The target is a SpoIIE family protein phosphatase from a Gemmatimonadota bacterium.

Target sequence, possibly a single domain: MSPGDRLIFCSDGIVEATDTTDDLFGFERTATAILDGCRQNLSAADLIEHLFARLKGFTGDVSQGDDQTVVVVNVEP

Starting nanobody, numbered sequentially along the chain: QVQLQESGGGLVQAGGSLRLSCAASGTSDILNNAGWYRQAPGKEREFVATITYSGSTDYADSVKGRFTISRDNAKNTVYLQMNSLKPEDTAVYYCAVVLLRRGPHFILNLYWGQGTQVTVSS

The two are predicted to dock like this:
Amino acid sequence: MSPGDRLIFCSDGIVEATDTTDDLFGFERTATAILDGCRQNLSAADLIEHLFARLKGFTGDVSQGDDQTVVVVNVEP
Amino acid sequence: QVQLQESGGGLVQAGGSLRLSCAASGTSDILNNAGWYRQAPGKEREFVATITYSGSTDYADSVKGRFTISRDNAKNTVYLQMNSLKPEDTAVYYCAVVLLRRGPHFILNLYWGQGTQVTVSS
Repeated sequence: MSPGDRLIFCSDGIVEATDTTDDLFGFERTATAILDGCRQNLSAADLIEHLFARLKGFTGDVSQGDDQTVVVVNVEP
Repeated sequence: QVQLQESGGGLVQAGGSLRLSCAASGTSDILNNAGWYRQAPGKEREFVATITYSGSTDYADSVKGRFTISRDNAKNTVYLQMNSLKPEDTAVYYCAVVLLRRGPHFILNLYWGQGTQVTVSS
């Protein structure tokens, strides 16, 4: 691990979140959110908020079956 | 242990071309999304290009039409083809990759390359 690297642990509920058409959020949208956070130079806390905002935008008001948990660990210099 | 091998930087005259590579090794994790960022002295790191696992791309306005991001999933490698280079493209270029590991929980780890210098002389 190098400085600037991040470990992002996601529960299944993140990638398995569904929208109104039963499409899954999926790994690609999750990874896109992570890299978009890099584009914005977000802190670990702000990255978590960003991911959940994207998730909420995707799912809208659709109820989700599993807990949605994210842990971000920064690799410090 | 995951290692990122960046290569392809160097000194080139304006109008020239370079191809950067970023290869992830030391893991069976799957290369998901990847991107290139750059930082000139005294400036913030700026977005250059991203590519998704499915191959969708996005570019900064300053490089559209000149740079092309691509990937080779068999080699866990992402590339940046840089054409029509300008002195303003001079910077350290960093790859950023997201690697996916399945397990009891999904792990989407973000890794940064060490950076490669690109210098474009007029």

All structures here are computed, and every effect on binding is judged from those models rather than measured.

## Mutant 1: positions 33, 52 and 111

With N33Q/T52Y/Y111H, would the binder hold the target more firmly than its parent, the starting design? No, less firmly, by prediction.

In CDR2, Tyr52 still touches target Glu28 but loses the hydrogen bond Thr52 makes to it. Gln33 in CDR1 keeps the old contacts, and His111 in CDR3 adds a hydrogen bond to target Asp5. Framework Tyr37 also lets go of target Leu35 and Cys38. The lost bonds may outweigh the new one, though no replacement can be singled out. The parent stays.

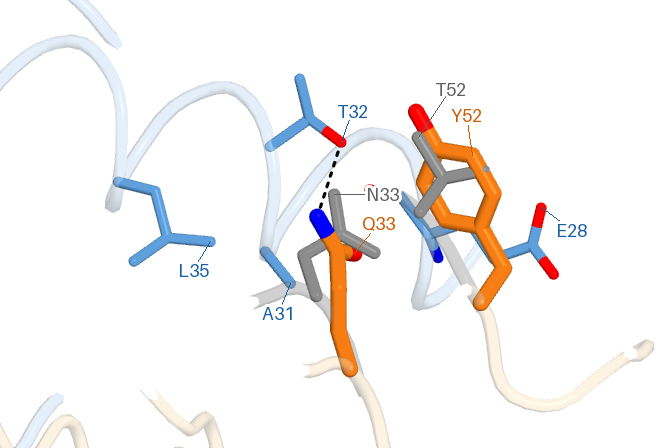
N33Q/T52Y beside target Glu28, Ala31, Thr32 and Leu35, with old side chains in gray, new ones in orange and target residues in blue. Only one of the repeated predictions is pictured each time, with dashes for its possible hydrogen bonds; only those that persist from model to model count as bonds in the text.

## Mutant 2: positions 34 and 54

Is predicted binding worse or better with A34N/S54G? Worse.

CDR1 position 34 only grazes target Leu35 as either residue. In CDR2, Ser54 hydrogen-bonds to target Glu28 through both backbone and hydroxyl, and glycine keeps only the backbone bond. A carboxylate is a good partner for a hydroxyl, so that loss plausibly contributes. Neither replacement is kept.

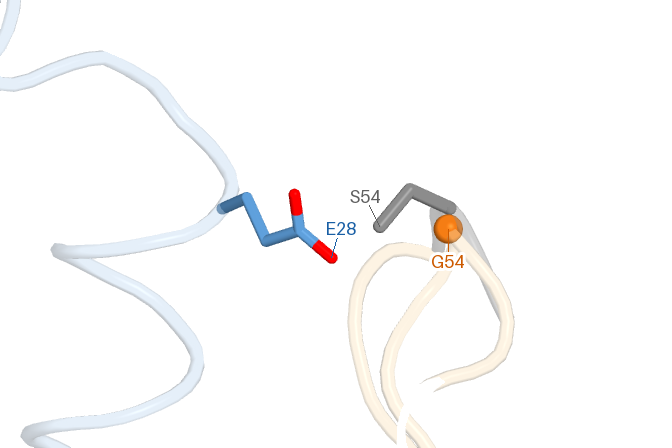
S54G beside target Glu28.

## Mutant 3: positions 102 and 111

Does R102M/Y111H damage binding? It doesn't; modelled binding is stable.

Both positions are in CDR3. Met102 rests against target Phe27 as arginine does, suggesting that this contact needs no charge. His111 gives up tyrosine's contact with target Met1 and gains a hydrogen bond to Asp5, perhaps an even trade. The parent is unchanged.

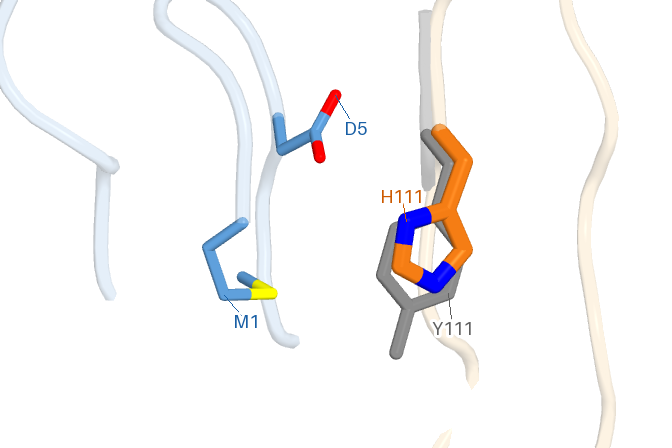
Y111H with target Met1 and Asp5.

## Mutant 4: position 110

Is binding preserved in the L110N mutant? No, it is predicted to be reduced.

Leu110 in CDR3 lies against target Arg6, Ile34 and Cys38. Asparagine keeps the backbone hydrogen bond to Arg6 but nestles only against Cys38. Elsewhere, binder Tyr37 loses its hold on target Leu35 and Cys38, and binder Asp58 loses its salt bridge to Arg39. In this parent, the polar side chain seems to loosen the grip on the target's helix. Leucine stays.

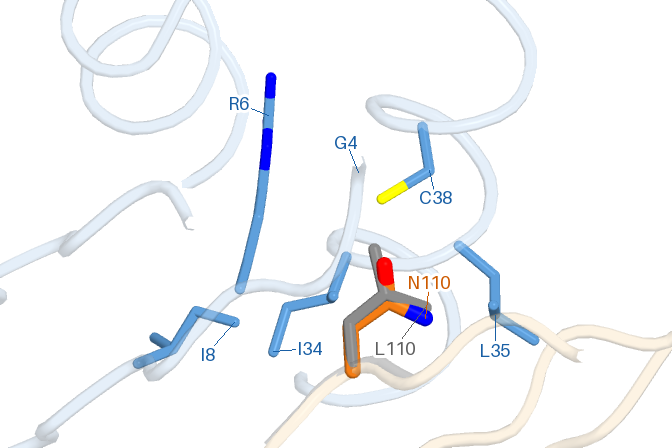
L110N among target Arg6, Ile34 and Cys38.

## Mutant 5: position 32

True or false: N32I would cost the binder some binding. False; it gains binding in the prediction.

Asn32 in CDR1 touches target Ala31. Isoleucine keeps that contact and also reaches Phe27, which binder Arg102 now leaves. Both target side chains are nonpolar, so a hydrocarbon probably suits them better than an amide does. This mutant becomes the parent.

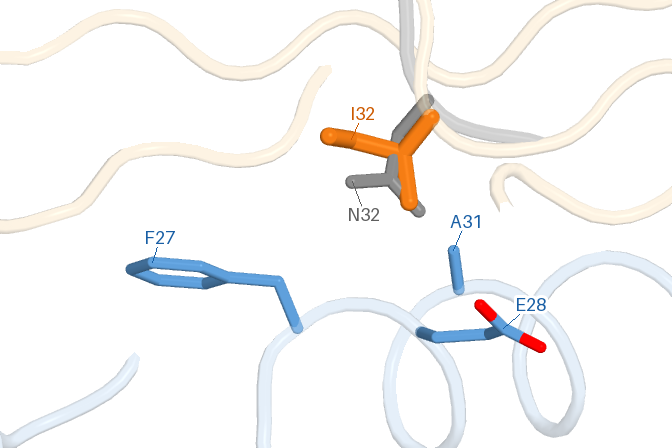
N32I next to target Phe27 and Ala31.

## Mutant 6: positions 33, 53 and 98

Would N33G/Y53R/V98L give a firmer hold? No, the expected hold is about as firm as before.

Gly33 gives up asparagine's hydrogen bond to target Thr32 and nearly all its contact with the helix. In CDR3, Leu98 meets target Ala31 and Ile34 as valine does, but misses Leu35. Meanwhile Arg53 in CDR2 gains a backbone hydrogen bond to target Glu28, and binder Thr50 settles against Leu35. Gains may offset losses, and the parent stands.

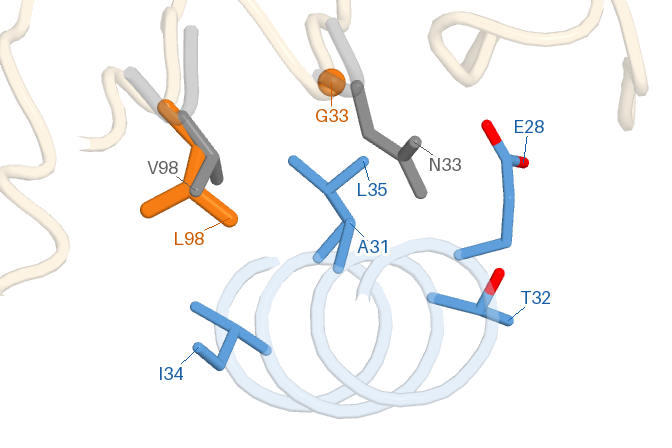
N33G/V98L along target Ala31, Thr32, Ile34 and Leu35.

## Mutant 7: positions 53 and 107

Does Y53V/I107M make predicted binding worse or better? Neither; it is essentially unchanged.

Val53 makes closer contact with target Glu28 than tyrosine does. In CDR3, Met107 covers Leu7 and Phe9 on the target's strand, just as isoleucine does, so this greasy patch appears to accept more than one nonpolar shape. Neither replacement is carried forward.

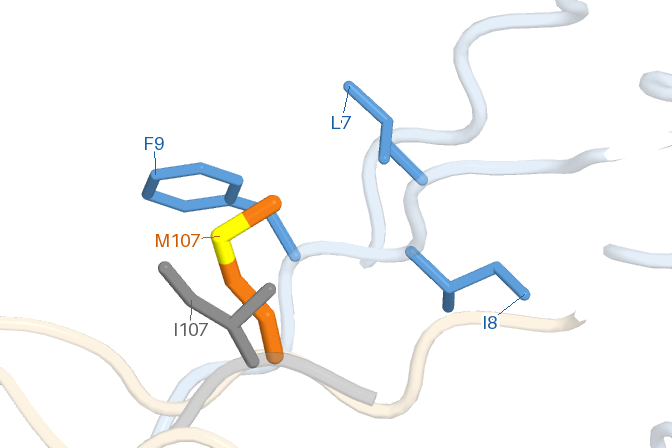
I107M over target Leu7 and Phe9.

## Mutant 8: position 108

Does L108A harm binding? It does; computed binding suffers.

Leu108 in CDR3 has two jobs: its backbone pairs with Ile8 in the target's strand, and its side chain fits against Thr30 and Ile34 in the helix. Alanine keeps the pairing but is too short to reach the helix. As this is the only replacement, the missing nonpolar bulk is the likely cause. The parent keeps leucine.

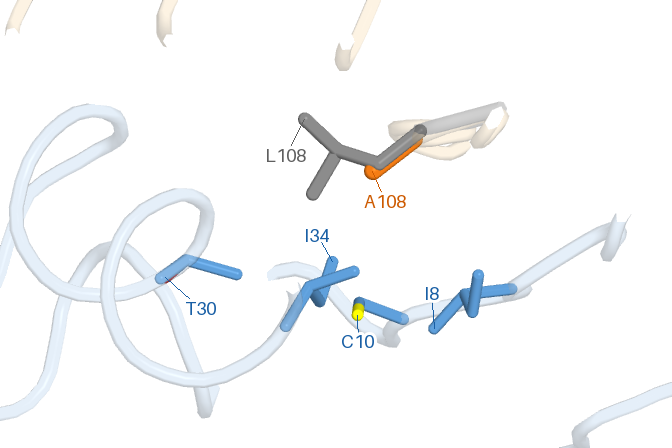
L108A with target Ile8, Thr30 and Ile34.

## Mutant 9: positions 96, 98 and 108

Does binding survive A96W/V98M/L108I? No, it is predicted to fall sharply.

In the parent's CDR3, Ala96 skims target Leu35, Val98 meets Ala31, Ile34 and Leu35, and Leu108 meets Thr30 and Ile34. The mutant cannot be placed on the target reliably, so there are no new contacts to read. Tryptophan and methionine may crowd a snug surface, but that is a guess. All three replacements are dropped.

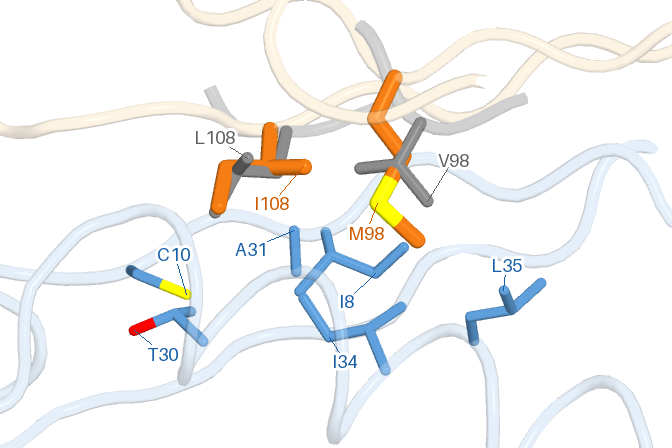
V98M/L108I near target Thr30, Ala31, Ile34 and Leu35.

## Mutant 10: position 33

True or false: N33L would weaken binding. False; modelled binding is retained.

Leucine cannot make asparagine's hydrogen bond to target Thr32, but leans on that residue while keeping Ala31 and Leu35. Together with the glycine in mutant 6, this suggests the bond is dispensable. With no clear gain, Asn33 stays.

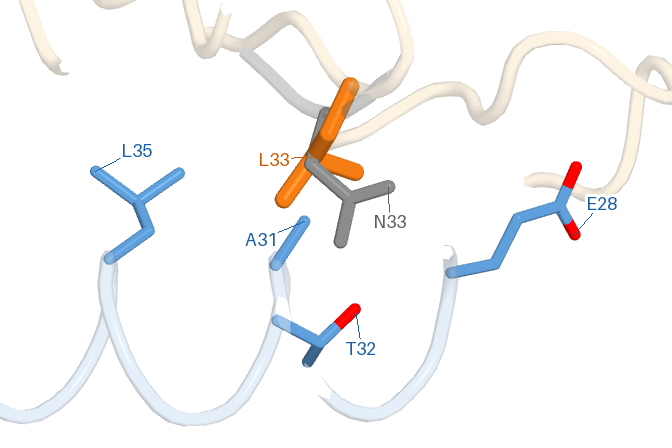
N33L against target Ala31, Thr32 and Leu35.

## Mutant 11: positions 53 and 111

With Y53Q/Y111K, would the binder hold on more firmly? Yes, more firmly, according to the model.

Gln53, like tyrosine, hardly reaches target Glu28. Lys111 leaves target Met1 but forms a salt bridge with Asp5, and binder Thr50 gains contact with Leu35. Pairing opposite charges is an appealing explanation, although lysine is not tested alone. Both replacements join Ile32 in the new parent.

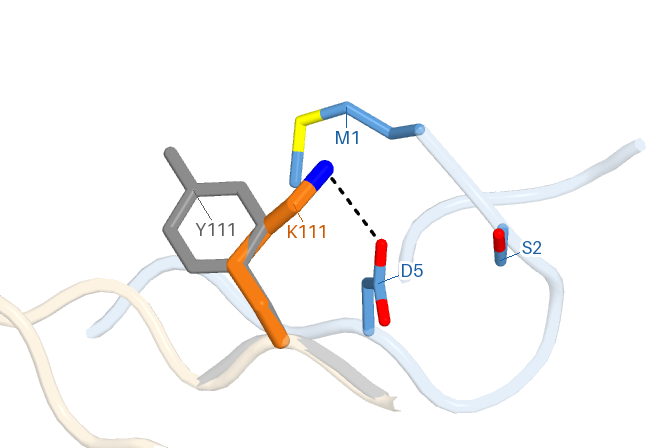
Y111K with target Met1 and Asp5.

## Mutant 12: positions 33, 106 and 107

Is the prediction worse or better with N33Q/F106V/I107D? Much worse.

Gln33 still hydrogen-bonds to target Thr32. In CDR3, the smaller Val106 keeps phenylalanine's contacts with target Cys10, Val15 and Phe27, loses Ser11 and gains a backbone bond to Cys10. Asp107 loses target Leu7 and sets a charge against Phe9. Shielding a carboxylate from water with no partner is costly, making aspartate a suspect, though the effects are not separated. The parent remains.

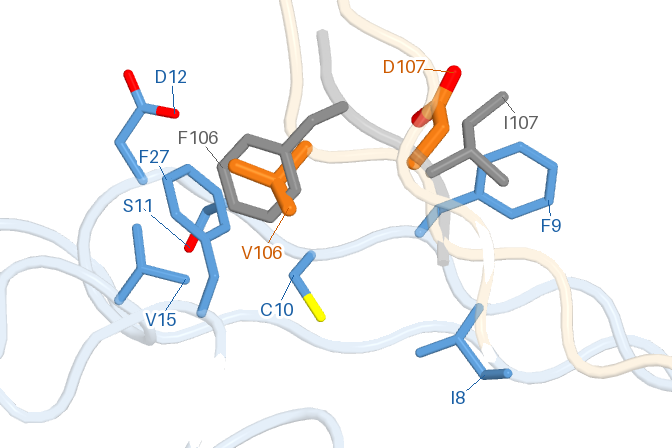
F106V/I107D with target Phe9, Cys10, Val15 and Phe27.

## Mutant 13: positions 109, 110 and 111

Does N109L/L110N/K111M damage binding? It doesn't; predicted binding improves.

In CDR3, Leu109 offers target Leu7 a nonpolar partner in place of an amide. Asn110 keeps the backbone bond to target Arg6 and touches Ile34, but no longer Cys38. Met111 trades the salt bridge for contact with both Met1 and Asp5 of the target, so that bridge is not essential.

L110N alone is unfavorable in mutant 4. Here binder Tyr37 and Asp58 keep their contacts, so the changed surroundings may accommodate asparagine or make up for it. All three replacements enter the parent.

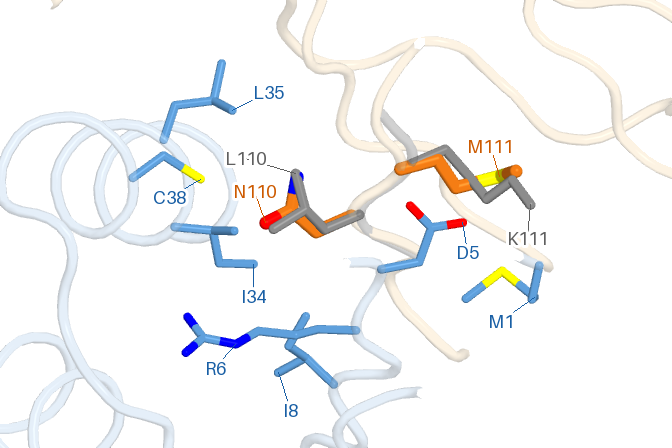
L110N/K111M with target Met1, Asp5, Arg6 and Ile34.

## Mutant 14: positions 52, 54 and 107

Is binding preserved with T52I/S54L/I107L? No, the model has it greatly reduced.

Leu107 covers target Leu7 and Phe9 as before. Ile52 and Leu54, however, remove the hydroxyls that hydrogen-bond to target Glu28, leaving the backbone bond from position 54. Mutants 1 and 2 each remove one of these hydroxyls and decline less, which suggests that Glu28 needs polar partners. The parent is retained.

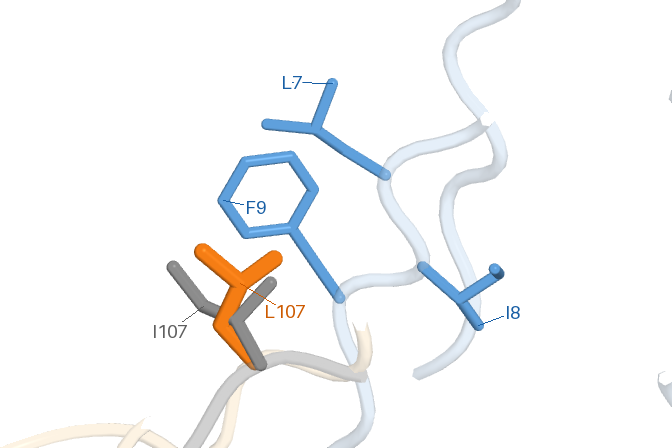
I107L over target Leu7 and Phe9.

## Mutant 15: position 50

True or false: T50N would cost some binding. True, some is lost in the prediction.

At this CDR2 position, threonine and asparagine both merely brush target Leu35, so the contacts do not explain the drop. Thr50 stays.

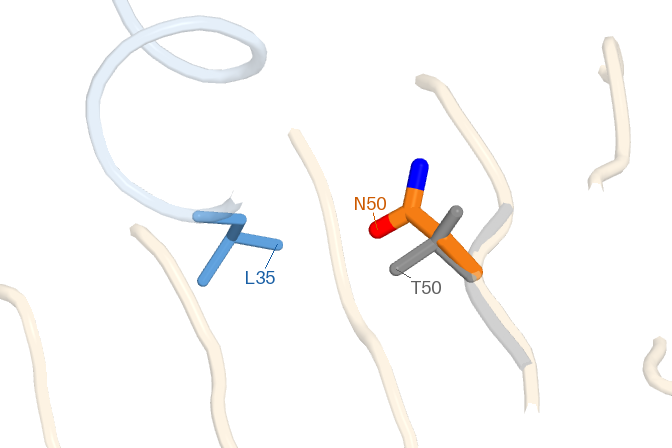
T50N near target Leu35.

## Mutant 16: position 50

Would T50F tighten the binder's hold? No, the computed hold is far looser.

Thr50 lightly touches target Leu35, whereas the much larger phenylalanine finds no consistent contact with the target. Since asparagine also does poorly, threonine's compact, branched shape may matter to the local fit. The parent keeps it.

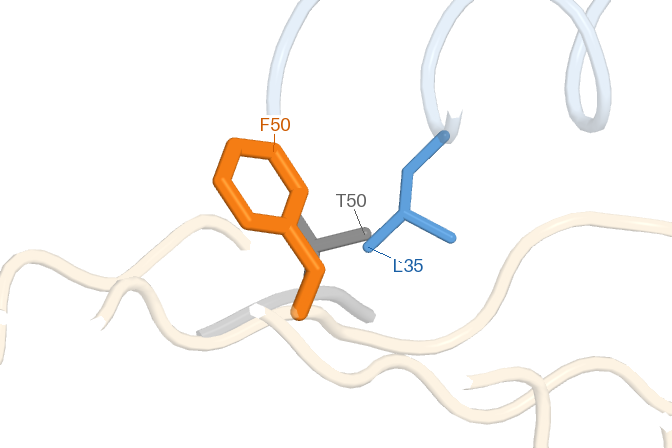
T50F near target Leu35.

## What the target asks of a binder

The best design is mutant 13, predicted to bind far better than the start. It carries N32I/Y53Q/N109L/L110N/Y111M.

Final sequence: QVQLQESGGGLVQAGGSLRLSCAASGTSDILINAGWYRQAPGKEREFVATITQSGSTDYADSVKGRFTISRDNAKNTVYLQMNSLKPEDTAVYYCAVVLLRRGPHFILLNMWGQGTQVTVSS

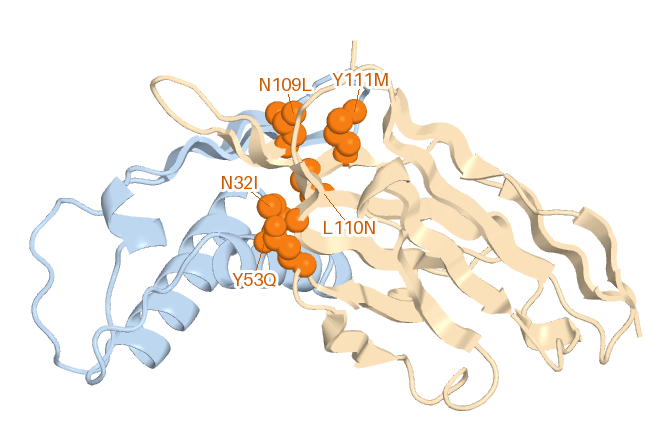
The final complex, with the target in pale blue, the binder in pale orange and side chains that differ from the start as orange spheres.

The predictions favor a CDR3 that runs along the target's strand, with backbone bonds from binder positions 108, 110 and 112 to Ile8, Arg6 and Asp5. Its side chains are best kept largely nonpolar: Leu108 against target Thr30 and Ile34, Val98 against the same helix, Leu100 and Phe106 at Phe27, and aliphatic residues at 107 and 109 over Leu7 and Phe9. Lysine and methionine at 111 both appear in improved designs.

Outside CDR3, the models favor isoleucine at 32 near target Ala31, small hydroxyl side chains at 52 and 54 for Glu28, and threonine at 50. Binder Tyr37, Phe47 and Asp58, never varied, hold the helix around Cys38 and Arg39. Positions 33 and 53 appear tolerant.

The predictions argue against shortening Leu108, replacing Thr50 with asparagine or phenylalanine, and introducing Asn110 on its own. With less certainty, since these replacements come in groups, they also discourage removing the hydroxyls beside Glu28, placing a charge at 107 and adding bulk at 96 and 98 together.